Student: A leucine on one of the target's helices lies in the middle of this site, within reach of two binder helices. The target is an R3H domain-containing protein from the Parcubacteria group, and the minibinder has 67 residues.

Target: MHEIVEDTLKELLDAAGLAYTDISRSEVAGQVIFAIQADDARALIGMHGDTVHALDLLVKKIVEKRFDDAHRKRPDSAHRETPAAAKENEEREEEAEGKSELHFLIDVNDYRAKQIKDLQQKALMMAERARSFQYDVELSPMTSYERLIIHTTLQDAPNVKTESQGEGRNRRVVIRYAGDT

Starting binder: SSAEEEEALREDRELLRAFGVLIRALLARGNARHRRDLRRVFTLSFAAGDDPQSKAVARFLRRMFAQ

In silico complex, binder last:
Amino acid sequence: MHEIVEDTLKELLDAAGLAYTDISRSEVAGQVIFAIQADDARALIGMHGDTVHALDLLVKKIVEKRFDDAHRKRPDSAHRETPAAAKENEEREEEAEGKSELHFLIDVNDYRAKQIKDLQQKALMMAERARSFQYDVELSPMTSYERLIIHTTLQDAPNVKTESQGEGRNRRVVIRYAGDT
Amino acid sequence: SSAEEEEALREDRELLRAFGVLIRALLARGNARHRRDLRRVFTLSFAAGDDPQSKAVARFLRRMFAQ
């Protein structure tokens, strides 16, 4: 799956004539990041970030179609005489993997990776505060992507739980103390 | 339903806007090979079907690349 994302991104950049030196892959807070490395990032970012946003959206849409086509257009299902139990496990695993692989981000020169790392550090600090004072901590309103980063970052944190509260643009994460009960 | 129609329209506008951003950036450089390659990628990915959305995208791409 990561290969199809990288190949699609390269194809789109090459076709659009957008210069880059490399594409790197990393993982931050459970999110896979494909970062375009470039000597001059201005063309890749565009006015008000419109180019990097367009790249992110188009790569996701193209990859989604290519992934669906690869799985739908396989005509060799006759070779798959699997037991019912194995079939059920395969279906469950494929759904999880497919969902996970569609959660990626296109970045330019690691700008967004740094923002994600800063968000993670803030979440860890606020979780420690929640544990130390045994209070719930409400964070500022944020995007659904940012909420996902916090939930993932804190999923293994001791004695806290997270949930999203609020609606629309006011939706935020609350870090709840969940020790001792 | 009206909520599903509004979301579909929003997604279509975002897609067309994204096409426009990349096409305009490309046209400013005047490279005919890149122009052909980008049109092919978009057409194969988004305009190959017979459904109304694919046909609408095909018409939009023809207009944008004719500039």

What surrounds that leucine?

Tutor: That is the target's Leu58, which forms a nonpolar patch with its Leu12, Ala54, Leu55 and Ile62. Every structure here is computed rather than measured, and so is every effect, which comes from comparing how predicted interfaces score.

Student: What happens with Asp37Phe and Phe46Leu in the binder?

Tutor: Predicted affinity falls sharply, and the mutant cannot be placed reliably on the target. Asp37 rested against the target's Ala15, and Phe46 against its Leu58, Lys61 and Ile62. A ring may crowd the first spot, or leucine may underfill the second, but the effects cannot be separated.

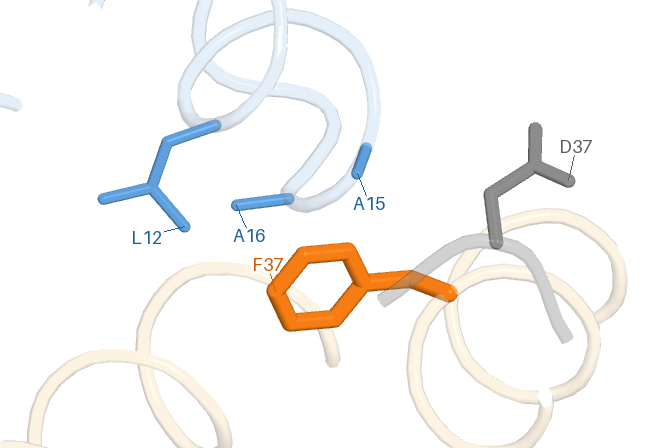
Asp37Phe laid onto the earlier pose, with the old side chain gray, the new one orange, and the target's Leu12, Ala15 and Ala16 blue. In every panel, a dashed line is a polar contact in that particular model; the text follows the consensus of the predictions, so the two can differ.

Student: And Ala25Ile, Asp37Ala and Leu44Arg together?

Tutor: This mutant scores above the start and becomes the running best. Unlike alanine, Ile25 just reaches the target's Leu18 and Thr51. Ala37 keeps the contact with target Ala15, while position 44 has no steady partner before or after. Added nonpolar surface and the removal of a charge beside Ala15 could both contribute.

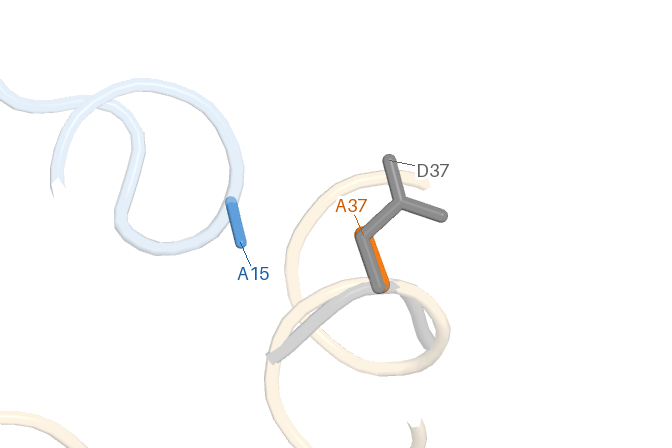
Asp37Ala beside the target's Ala15.

Student: How about Leu15Glu, Phe19Arg and Val41Leu?

Tutor: The set is predicted to be very harmful. Glu15 turns a faint contact with target Lys61 into a salt bridge, and Leu41 adds target Leu12, but binder Ala18 and Val21 lose contacts. Arg19 puts a charge where a ring lay against target Leu58, which is my main suspect.

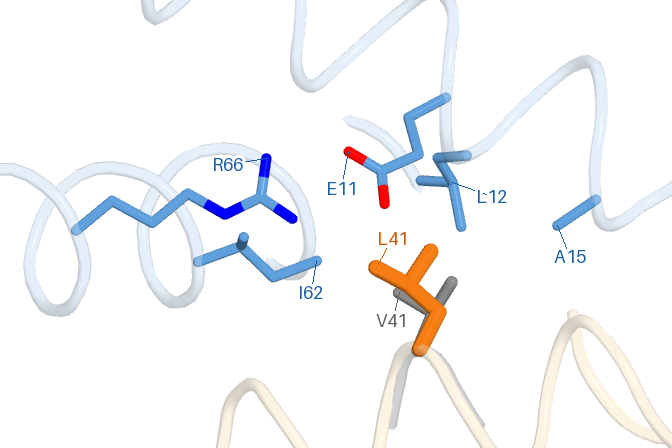
Val41Leu with the target's Glu11, Leu12 and Ile62.

Student: What do Arg29Tyr and His34Leu do?

Tutor: They score far below the running best, with no dependable pose. Arg29 grazed the target's loop at Gly17 and Leu18, and His34 lay against its Ala15 and Gly17. Loops often expose backbone groups, so polar neighbours may suit this edge better.

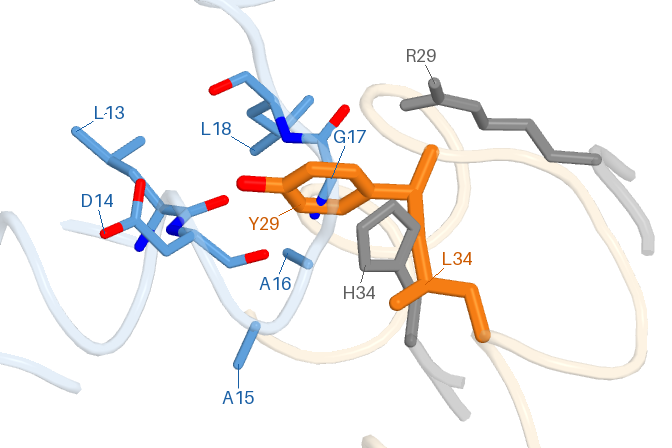
Arg29Tyr and His34Leu laid onto the earlier pose, near the target's Ala15, Gly17 and Leu18.

Student: And Ile25Val with Phe42Val?

Tutor: Predicted affinity falls a long way. Val25 sits against target Leu18, but position 42 loses its hold on target Leu58, as does binder Phe46. Valine is probably too short to replace that ring, and new salt bridges to the target's Lys61 and Lys65 do not compensate.

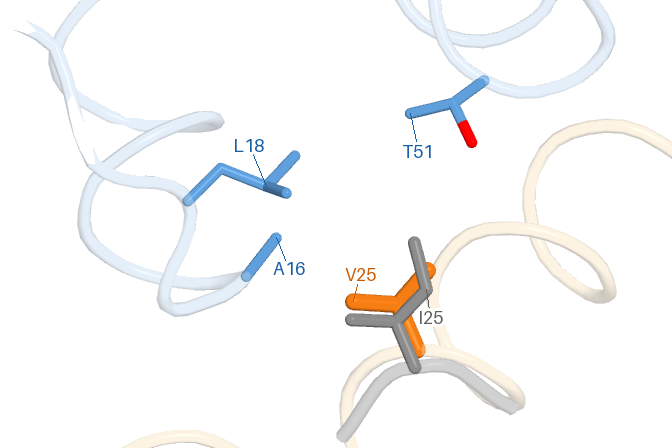
Ile25Val with the target's Ala16, Leu18 and Thr51.

Student: What about Arg29Tyr alone?

Tutor: It scores below the running best. Tyrosine gives up arginine's light contact with the target's Gly17 and Leu18, perhaps because it is less flexible. The drop is smaller than when it was paired with His34Leu, suggesting that mutation added harm.

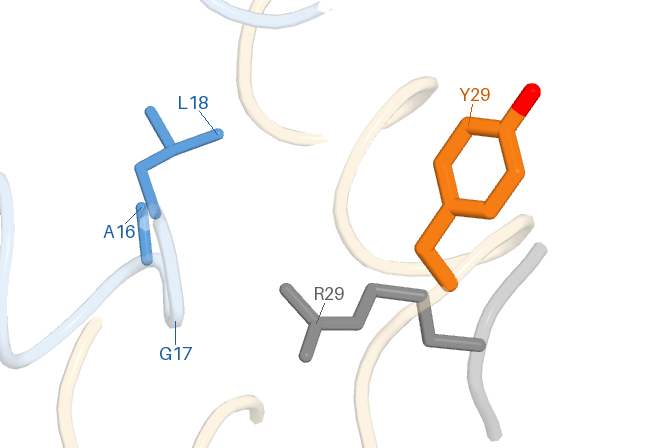
Arg29Tyr near the target's Ala16, Gly17 and Leu18.

Student: How do Ala18Arg and Ile25Asn fare?

Tutor: Modelled affinity falls steeply. Ala18 was tucked against the target's Ala54 and Leu58, whereas neither new residue finds a steady partner. The binder shifts, with its Phe19 taking over target Thr51 and Ala54 from its Val21. A long, charged arginine probably cannot fit where alanine did, though Asn25 may share the blame.

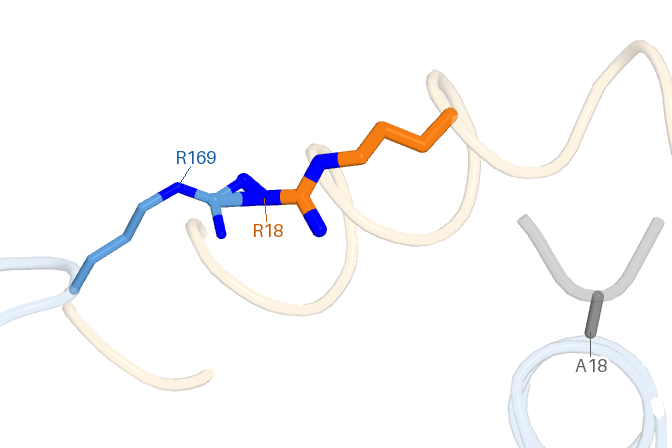
Ala18Arg with the target's Arg169, the old binder laid onto the new pose.

Student: And Leu22Ile with Val41Leu?

Tutor: Predicted affinity rises, and both join the running best. Ile22 keeps the target's Leu55 and Leu58 while trading its Leu12 for Ala54. The longer Leu41 keeps target Glu11 and reaches Leu12 and Ile62, so the pair may cover the nonpolar patch more snugly. This also suggests Val41Leu was not what hurt the earlier triple mutant.

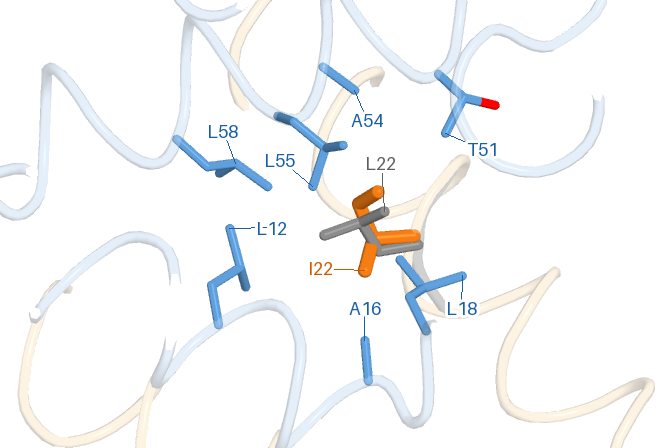
Leu22Ile among the target's Leu12, Ala54, Leu55 and Leu58.

Student: What does Arg44Gln change?

Tutor: It is predicted to be harmless but no help, so Arg44 stays. Arginine lies near the target's Arg66, another positive charge, while glutamine brushes its Lys65. Any repulsion there seems to cost little.

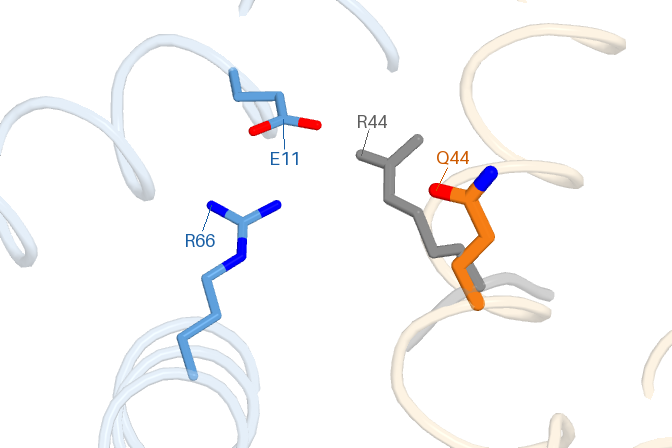
Arg44Gln with the target's Glu11 and Arg66.

Student: And Ala8Gln with Ser45Glu?

Tutor: The mutant scores about level with the running best and is not kept. Position 8 stays clear of the target. Glu45 retains serine's contact with target Ile62 and forms salt bridges to Lys65 and Arg66. However, binder Ile22 loses target Leu58 and binder Leu41 loses target Ile62, so gains and losses may cancel.

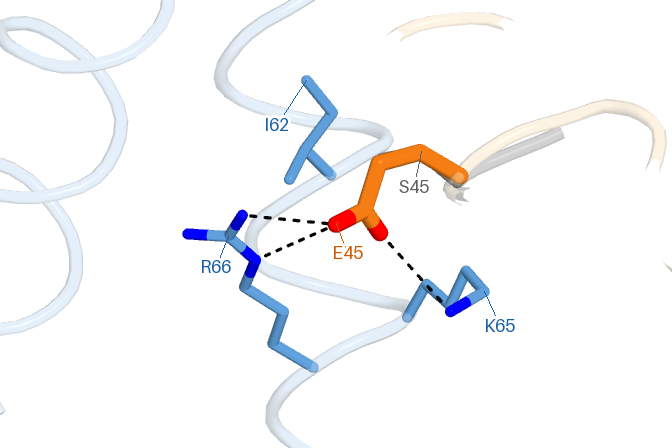
Ser45Glu with the target's Ile62, Lys65 and Arg66.

Student: How does Ala18Phe do?

Tutor: It scores far below the running best. The ring still meets target Ala54 but contacts Leu57 instead of Leu58, and binder Val21 loses target Thr51. The space appears too shallow for such bulk.

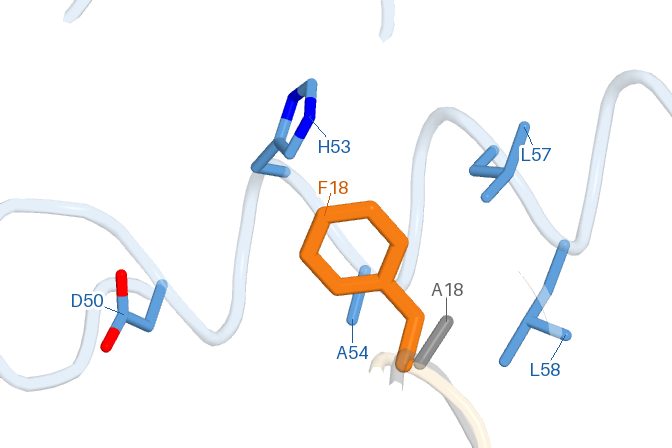
Ala18Phe with the target's Ala54, Leu57 and Leu58.

Student: What about Ile25Ser and Leu38Met?

Tutor: Together they are predicted to be harmful. Met38 extends beyond target Ala15 to Leu12 and Ala16, but Ser25 gives up isoleucine's contact with target Thr51 and only skims Leu18. Lost nonpolar bulk at 25 may be the cost, although methionine's flexibility could matter too.

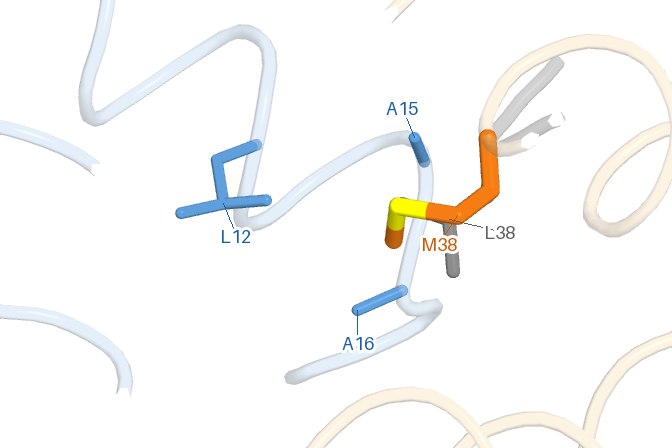
Leu38Met with the target's Leu12, Ala15 and Ala16.

Student: And Ala18Gly?

Tutor: Predicted affinity falls, though less than with phenylalanine. Without alanine's methyl group, the position hardly reaches the target's Ala54 and Leu58. Glycine also tends to destabilize helices, so both packing and shape may suffer.

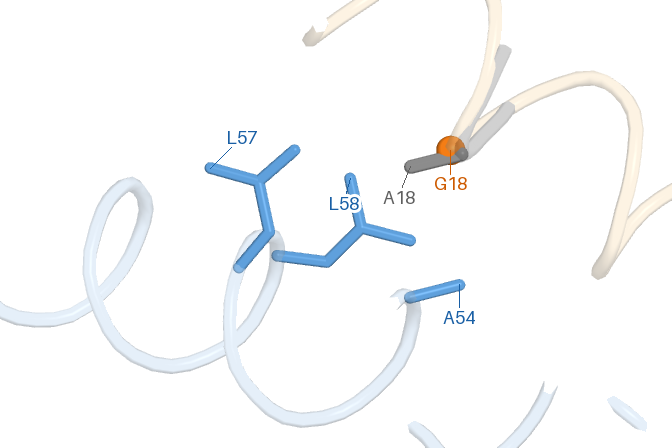
Ala18Gly with the target's Ala54, Leu57 and Leu58.

Student: What happens with Ala37Gln?

Tutor: Predicted affinity stays about the same, and Ala37 remains. Either side chain rests on target Ala15, though with glutamine the binder's His34 loses that contact. There seems to be room here for a neutral, flexible residue.

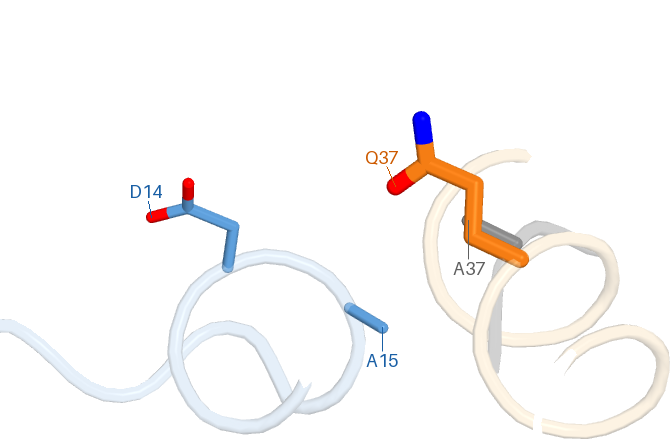
Ala37Gln beside the target's Asp14 and Ala15.

Student: And Leu26Val?

Tutor: It is predicted to be helpful and enters the running best. Both leucine and valine lie against target Ala16, so the contacts do not explain the gain. The shorter side chain may simply fit more easily.

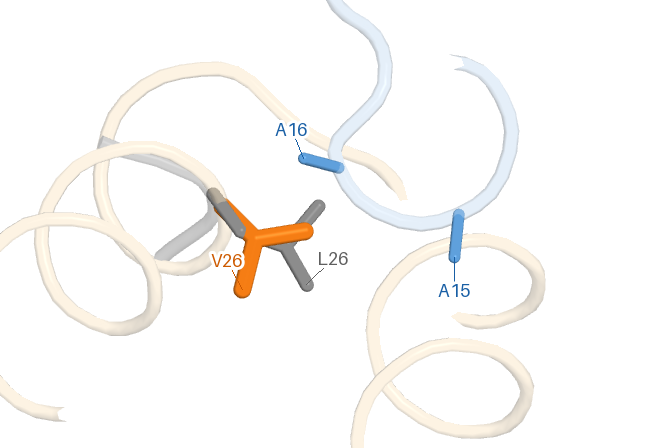
Leu26Val beside the target's Ala15 and Ala16.

Student: Which design ranks highest overall?

Tutor: That one, which carries Leu22Ile, Ala25Ile, Leu26Val, Asp37Ala, Val41Leu and Leu44Arg. It scores far above the start, and its interface is predicted with confidence.

Its sequence: SSAEEEEALREDRELLRAFGVIIRIVLARGNARHRRALRRLFTRSFAAGDDPQSKAVARFLRRMFAQ

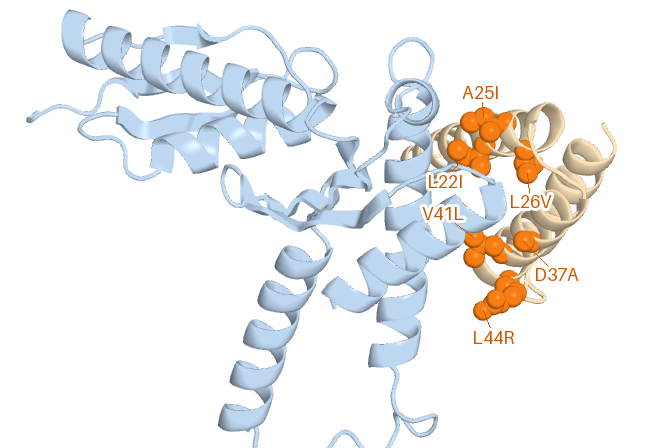
The whole final complex, with the target pale blue, the binder pale orange and side chains that differ from the start as orange spheres.

Student: So what does this target want from a binder?

Tutor: The predictions favor a closely fitted nonpolar face around the target's Leu58. On the binder's first helix, Ala18, Phe19 and Ile22 meet that leucine, while Val21 covers the target's Asp50, Thr51 and Ala54. On the second, Phe42 and Phe46 also meet it, and Leu41 reaches target Leu12.

Size matters most clearly at binder position 18, where alanine scores above both glycine and phenylalanine, and at 26, where valine scores above leucine. The predictions also favor keeping Arg29 and, on the weaker evidence of combined mutations, His34, a nonpolar residue at 25 and a neutral, nonaromatic one at 37.

They argue against bulk at 18 and, less directly, against arginine at 19 or smaller replacements for the rings at 42 and 46. No mutant that added salt bridges at the rim scored above the running best, so preserving the central packing comes first.